# Minibinder edits at a loop of a DUF6950 domain-containing protein

An arginine projects from a loop of the target, a DUF6950 domain-containing protein, and meets both the first strand and a loop of an 80-residue minibinder. All structures and binding outcomes here are computed estimates, and none has been tested experimentally.

Target sequence: MRHRDWTTRLNDVIKAAQGRPFSWGEFDCCLFAADCSNAVCGVDPAEQYRGSYKTEAGAKRALKRRHGSLEAAWDACFARVAVPFIQRGDVVMYEAPAGRSMAVFWAGDYWATTDDGVARVVCEPLSAWRVE

Starting binder: DFEIDININTKYNFVRITYRDGKTKIYKLDFGSDPSSNKLSKKEVSLLLSHLEKIRDNPEEYGLSKKEYELLYKFVKKQQ

Folding the sequences together gives this model.
Amino acid sequence: MRHRDWTTRLNDVIKAAQGRPFSWGEFDCCLFAADCSNAVCGVDPAEQYRGSYKTEAGAKRALKRRHGSLEAAWDACFARVAVPFIQRGDVVMYEAPAGRSMAVFWAGDYWATTDDGVARVVCEPLSAWRVE
Amino acid sequence: DFEIDININTKYNFVRITYRDGKTKIYKLDFGSDPSSNKLSKKEVSLLLSHLEKIRDNPEEYGLSKKEYELLYKFVKKQQ
Repeated sequence: MRHRDWTTRLNDVIKAAQGRPFSWGEFDCCLFAADCSNAVCGVDPAEQYRGSYKTEAGAKRALKRRHGSLEAAWDACFARVAVPFIQRGDVVMYEAPAGRSMAVFWAGDYWATTDDGVARVVCEPLSAWRVE
Repeated sequence: DFEIDININTKYNFVRITYRDGKTKIYKLDFGSDPSSNKLSKKEVSLLLSHLEKIRDNPEEYGLSKKEYELLYKFVKKQQ
């Protein structure tokens, strides 16, 4: 169930994230999406992952060891939603140039980490989760 | 008890209302000739307008683009 003030909490997370540098294991695409999820409903799909890896390869090994895949980690916390029913505060997986990445739907756009910080991205969601 | 959240998807033309108990209703975003298929109760309209008026000056801070806000407002207002 979403917090009563989830929109304010999520807005604050997205605003704060725009100033954060990318760092594997401290602030990356999956950790940003989990920060958003935590703000919306108090569920953190990345709780066990934070600070447990320092490289992209380390992230992939941690995912394989714990849940098997990024999708499985999110499936453990939330129900899937069909792409037409994505709404603000939901999280999606999409294909970025560097591989599978996560974004949050907010203010008419998808928001994700990029090499230049958190920004609006153009994406076609592959999978989506109802964050609640 | 009766807290209502309202969301819009302009790509697929629907409105989703979420109630405090977690139940949801989906309405077609339709300004056509059949208003009975999109009917909200008088209580729902009152609660939704109150919410929409509170965020009118800064809808993007609440996760709605200006276009999304305008369409939601029109959808709810049409049902008064």

That arginine is Arg88, and it follows Val83, Pro84, Phe85, Ile86 and Gln87 in the target's loop. Every edit is made in the binder, and each variant is built on and compared with the best design so far.

## 1. N9V

Asn9, in the binder's first strand, hydrogen-bonds to the backbone of target Ile86. The N9V variant shows essentially unchanged predicted binding and is not kept. Valine rests against target Phe85, while binder Ile26 loses that contact, so gains and losses may cancel.

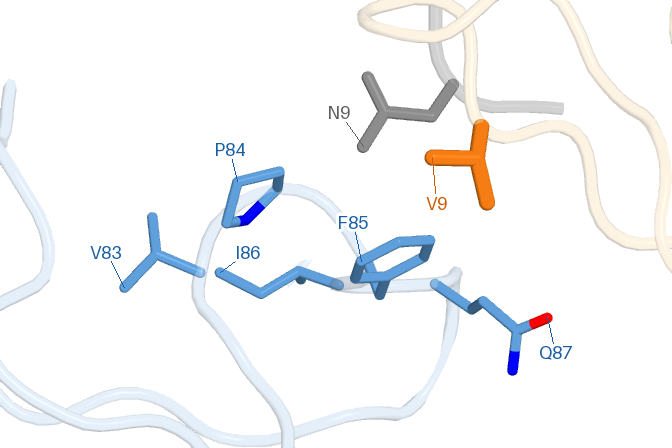
N9V beside target Val83 to Gln87, with the old side chain gray, the new one orange and target residues blue. These views use one predicted model apiece and draw its polar contacts as dashes; the text follows the consensus of the predictions, so the two can differ.

## 2. I6V

Binder Ile6, in the same strand, only grazes target Arg88. In the model, I6V leaves the binder about as sticky toward the target, and it is set aside. Val6 hydrogen-bonds to Arg88 through its backbone, which probably depends little on the side chain.

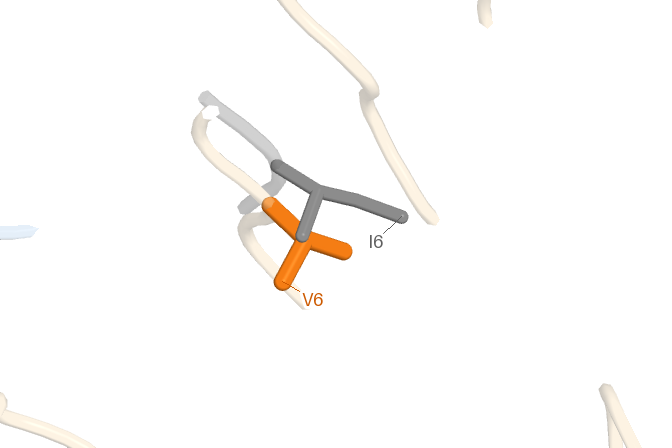
I6V, with no target residue close enough to be drawn.

## 3. D5S, N9R, E60D and E61K

Binder Asp5 forms a salt bridge with target Arg88, Asn9 bonds to the Ile86 backbone, and loop residues Glu60 and Glu61 brush target Asn11 and Trp106. Once these edits are introduced, the binder is predicted to be far weaker, and they are discarded. No reliable pose emerges. Added positive charge may suit this arginine-bearing site poorly, but no single edit can be blamed.

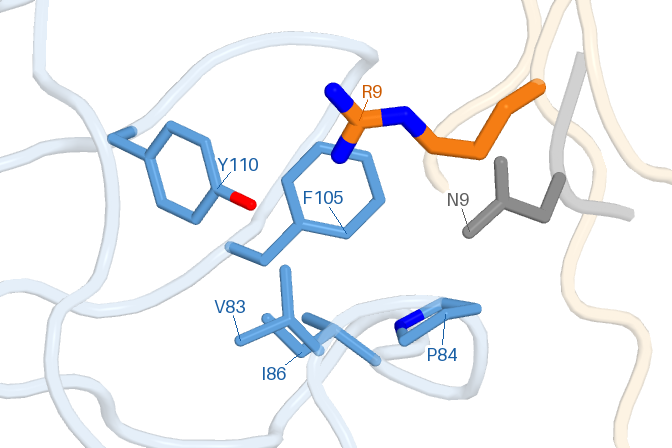
N9R laid onto the earlier pose, near target Val83, Pro84, Ile86 and Phe105.

## 4. E3K

Glu3, near the binder's N-terminus, has no consistent target contact. Variant E3K behaves as a compromised binder in the prediction and is dropped. Its placement is uncertain, so contacts cannot explain the loss, although repulsion from target Arg2 and Arg4 is plausible.

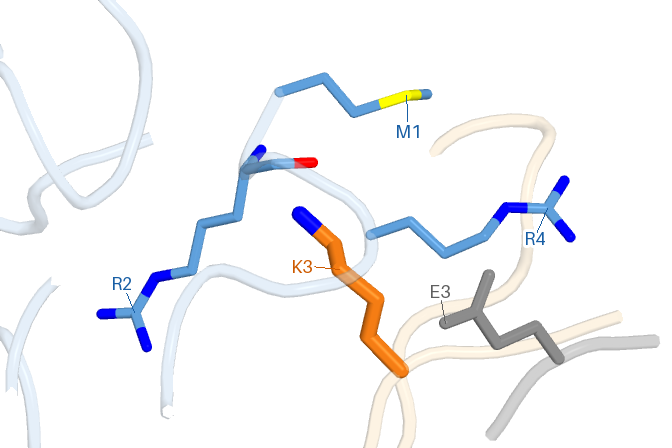
E3K laid onto the earlier pose, near target Met1, Arg2 and Arg4.

## 5. E61D

Binder Glu61 lightly contacts target Thr7, Asn11 and Trp106. With E61D, predicted affinity holds, and the starting design remains the reference. The shorter acid also grazes target Lys15, apparently too loosely to matter.

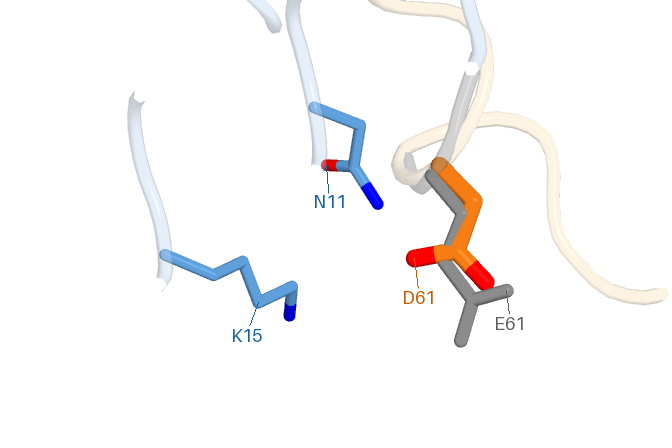
E61D beside target Asn11 and Lys15.

## 6. D5V

Binder Asp5 pairs its charge with target Arg88. The D5V variant shows poorer predicted binding and is not kept. Valine lies against target Gln87, the salt bridge disappears, and binder Asn7 and Asn9 lose hydrogen bonds. The acid probably helps hold this strand in place.

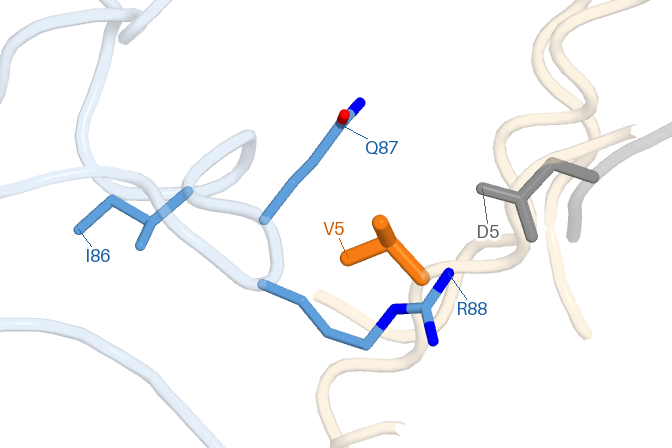
D5V near target Ile86, Gln87 and Arg88, with the old binder laid onto the new pose.

## 7. L64Y

Leu64, in a binder loop, packs against target Arg88. L64Y renders the modeled binder stickier toward the target, and this variant becomes the best design so far. Tyrosine keeps the packing and adds a hydrogen bond to Arg88, while binder Asn7 gains one to that residue's backbone. A flat ring with a polar tip likely complements arginine better than leucine does.

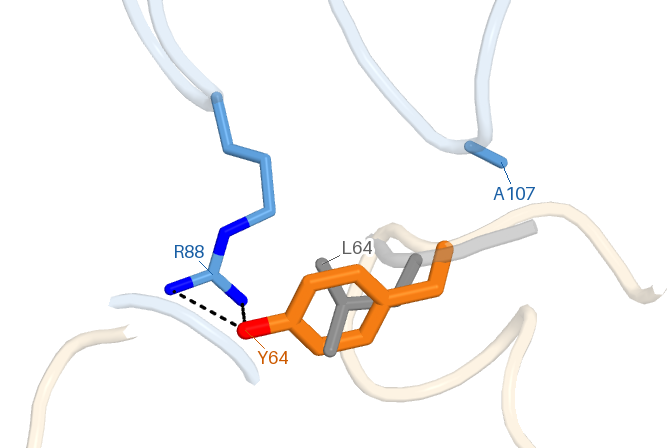
L64Y beside target Arg88 and Ala107.

## 8. Y64D

Binder Tyr64 both covers and hydrogen-bonds to target Arg88. Once Y64D is introduced, the binder is expected to be much weaker, so tyrosine stays. The complex cannot be modeled with confidence. Aspartate offers an opposite charge but little surface, suggesting that this position needs bulk against the arginine.

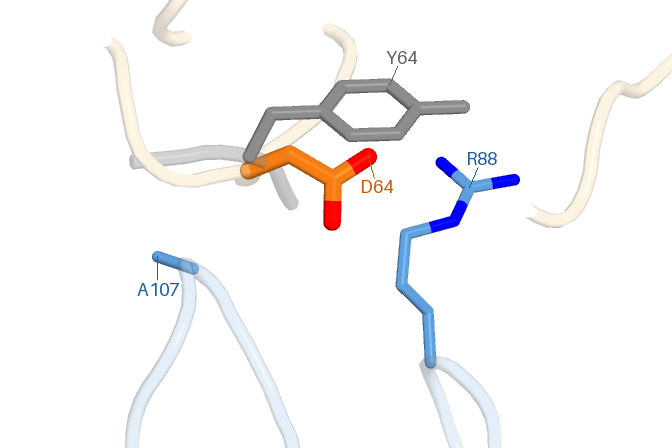
Y64D laid onto the earlier pose, near target Arg88 and Ala107.

## 9. D5N

Binder Asp5 still forms its salt bridge with target Arg88. Variant D5N is computed to be a poorer binder and is set aside. Asparagine has nearly the same shape and hydrogen-bonds to Arg88, but it is neutral. Together with D5V, this suggests that the charge itself matters.

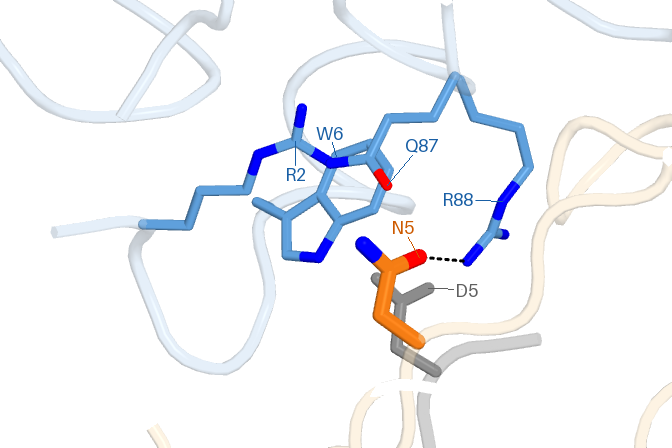
D5N among target Arg2, Trp6, Gln87 and Arg88.

## 10. R16Q

Arg16, in the binder's second strand, hydrogen-bonds to target Gln87 but lies near the like-charged Arg130. As a result of R16Q, predicted affinity increases, and the edit is carried forward with L64Y. Glutamine bonds to Gln87 and the Phe85 backbone and packs against both residues, while binder Ile26 also contacts Phe85. Relief of repulsion and a closer fit probably both contribute.

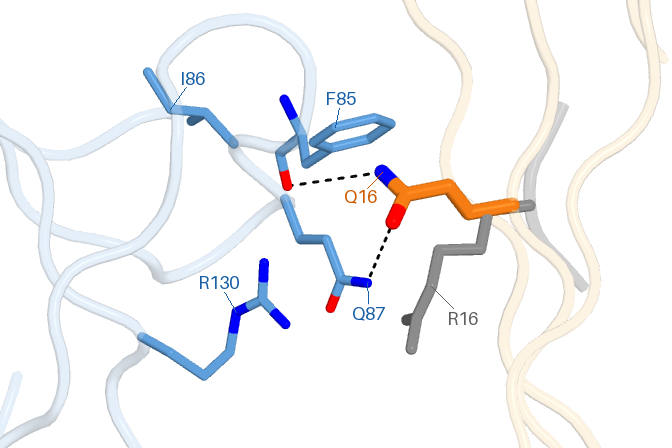
R16Q beside target Phe85, Ile86, Gln87 and Arg130.

## 11. K54M

Lys54, in the binder's first helix, makes no steady contact with the target. The K54M variant shows poorer predicted binding and is dropped. Methionine also stays clear of the target, yet binder Gln16 loses its contacts with target Gln87. The contacts do not reveal how the two changes are linked.

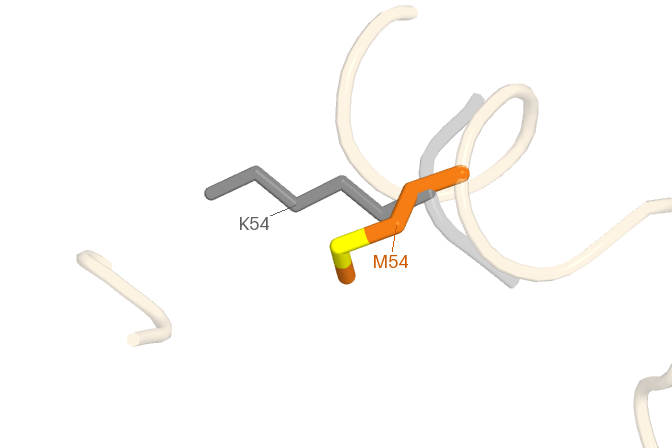
K54M, with no target residue near enough to be shown.

## 12. G63L

Gly63, in a binder loop, forms a backbone-to-backbone hydrogen bond with target Ala107. G63L is predicted to make the binder far less sticky toward the target and is discarded. No dependable pose is found. Leucine may crowd this close approach or disfavor a backbone conformation that glycine allows.

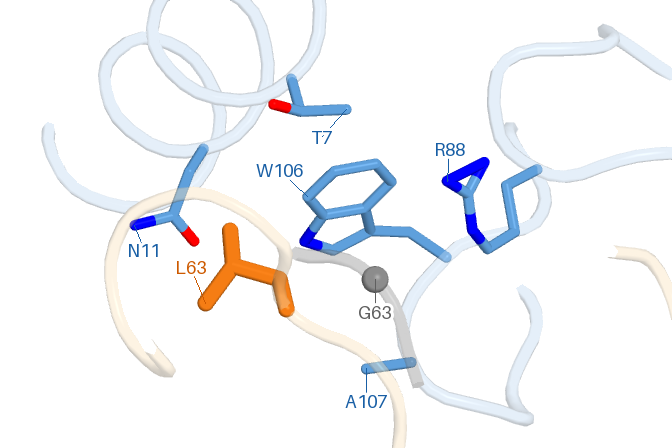
G63L laid onto the earlier pose, near target Asn11, Arg88, Trp106 and Ala107.

## 13. N7D, F14L, E61D and K67R

Binder Asn7 touches target Gln87 and bonds to the Arg88 backbone, and Phe14 rests on target Pro84 and Phe85. Glu61 skims target Thr7, Asn11 and Trp106, while Lys67, in the second helix, has no stable contact. With these edits, the binder is predicted to be tighter, and all four enter the best design so far.

Asp7 adds packing and a salt bridge with Arg88, Leu14 preserves the nonpolar contacts, and Arg67 remains unengaged. Asp61 hydrogen-bonds to Asn11 and pairs with target Lys15. The new charge pairs plausibly help, but credit cannot be divided, and E61D alone made no clear difference earlier.

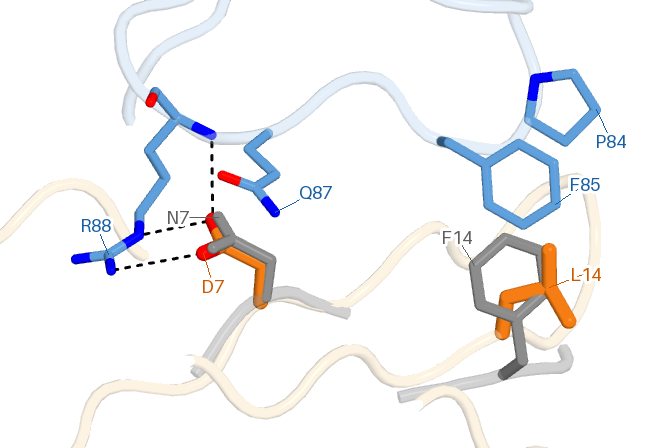
N7D and F14L along target Pro84, Phe85, Gln87 and Arg88.

## 14. D7S, Y12N, R20D and E60L

Binder Asp7 engages target Gln87 and Arg88, and Tyr12 covers target Val83 and Pro84. Arg20 sits near the like-charged target Arg4, and Glu60 grazes target Asn11, Trp106 and Ala107. This variant behaves as a compromised binder in the model and is not kept.

Ser7 hydrogen-bonds to Arg88 without a salt bridge, and Asn12 touches only Pro84. Asp20 finds no steady partner, and Leu60 remains marginal. The lost charge pair and packing may outweigh any relief of repulsion.

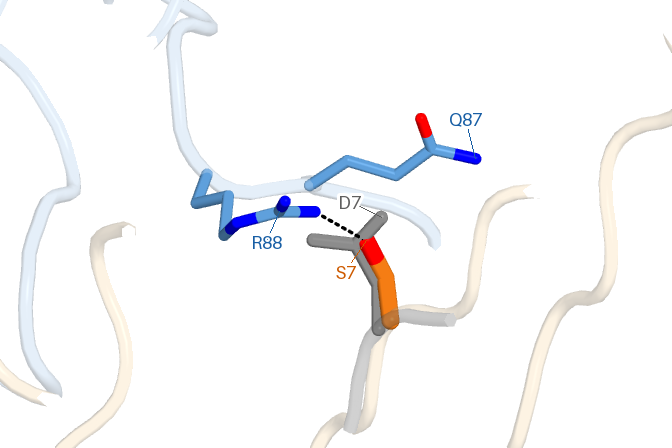
D7S beside target Gln87 and Arg88.

## 15. N9S

Binder Asn9 now hydrogen-bonds to the backbone of target Pro84. With N9S, computed affinity is about the same, and asparagine stays. Serine only brushes Pro84. As with N9V, the hydrogen bond from this position appears dispensable.

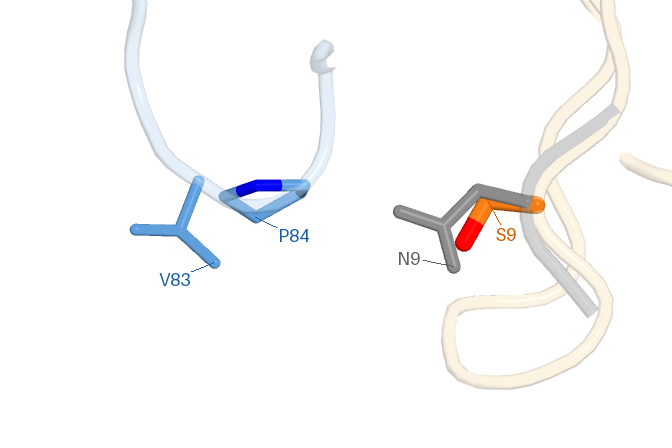
N9S beside target Val83 and Pro84.

## 16. D5Y, L14A, Q16E and G63S

Binder Asp5 pairs with target Arg88, Leu14 packs against Pro84 and Phe85, Gln16 bonds to Phe85 and Gln87, and Gly63 meets Ala107. The variant shows far poorer predicted binding and is discarded. It has no trustworthy pose. Other single edits to Asp5 and Gly63 were unfavorable, making those positions likely contributors, though neither is isolated here.

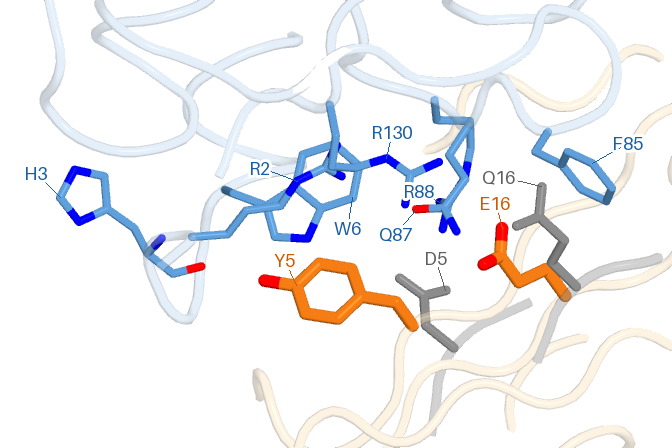
Q16E and D5Y laid onto the earlier pose, near target Phe85, Gln87, Arg88 and Arg130.

## 17. D7L, Q16R, D61Q and Y64I

Binder Asp7 and Tyr64 engage target Arg88, Gln16 contacts Phe85 and Gln87, and Asp61 binds Asn11 and Lys15. Together these edits render the modeled binder much less sticky toward the target, and none is kept.

Leu7 packs against target Ile86, Gln87 and Phe105, and Arg16 again approaches Arg130. Gln61 makes only glancing contacts, and Ile64 touches Arg88 without a hydrogen bond. The new packing apparently cannot offset the combined loss of polar interactions and the return of repulsion.

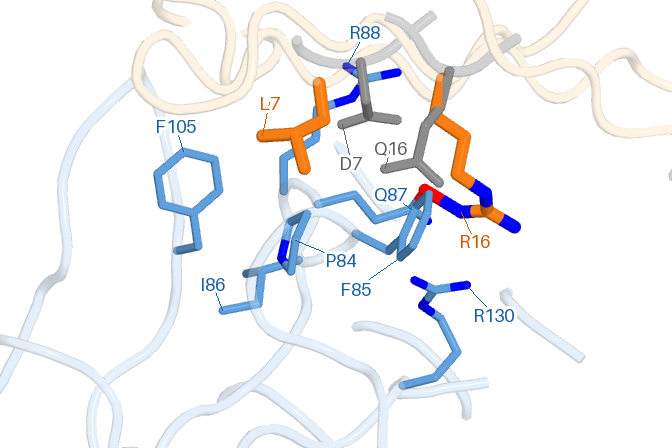
Q16R and D7L near target Phe85, Gln87, Arg88, Phe105 and Arg130.

## The resulting design

The best design overall is variant 13, carrying N7D, F14L, R16Q, E61D, L64Y and K67R. It has a confidently modeled interface and is predicted to bind far better than the starting design.

Final binder: DFEIDIDINTKYNLVQITYRDGKTKIYKLDFGSDPSSNKLSKKEVSLLLSHLEKIRDNPEDYGYSKREYELLYKFVKKQQ

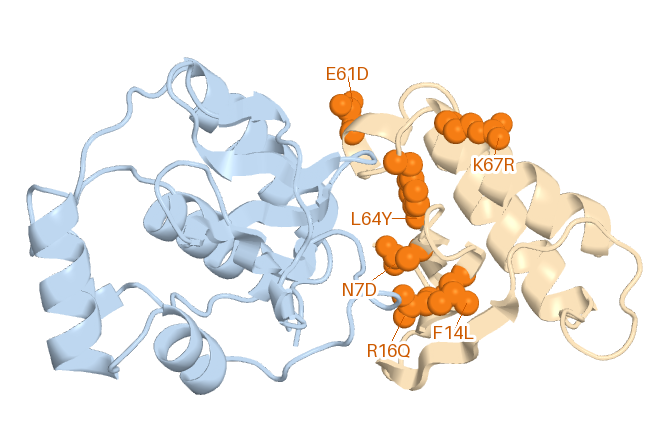
The final complex, with the target pale blue, the binder pale orange and side chains that differ from the start as orange spheres.

## What this target wants from a binder

The predictions favor surrounding target Arg88 with an acid at binder position 5 and tyrosine at position 64. A second acid at position 7 fits this pattern, as does Asp61 facing target Asn11 and Lys15, although both gain support only from combined edits.

Along the rest of the target's loop, the models favor neutral, polar glutamine at binder position 16, against Phe85 and Gln87. Binder Tyr12, Leu14 and Ile26 supply nonpolar surface for Val83, Pro84 and Phe85, and Gly63 allows close backbone contact with target Ala107. Binder position 6 tolerates valine, and position 9 tolerates valine or serine.

The predictions disfavor neutralizing binder Asp5, placing a small acid at position 64, adding bulk at position 63, or putting positive charge near target Arg130. They also caution against treating residues without contacts as free to change, since E3K and K54M each weaken modeled binding.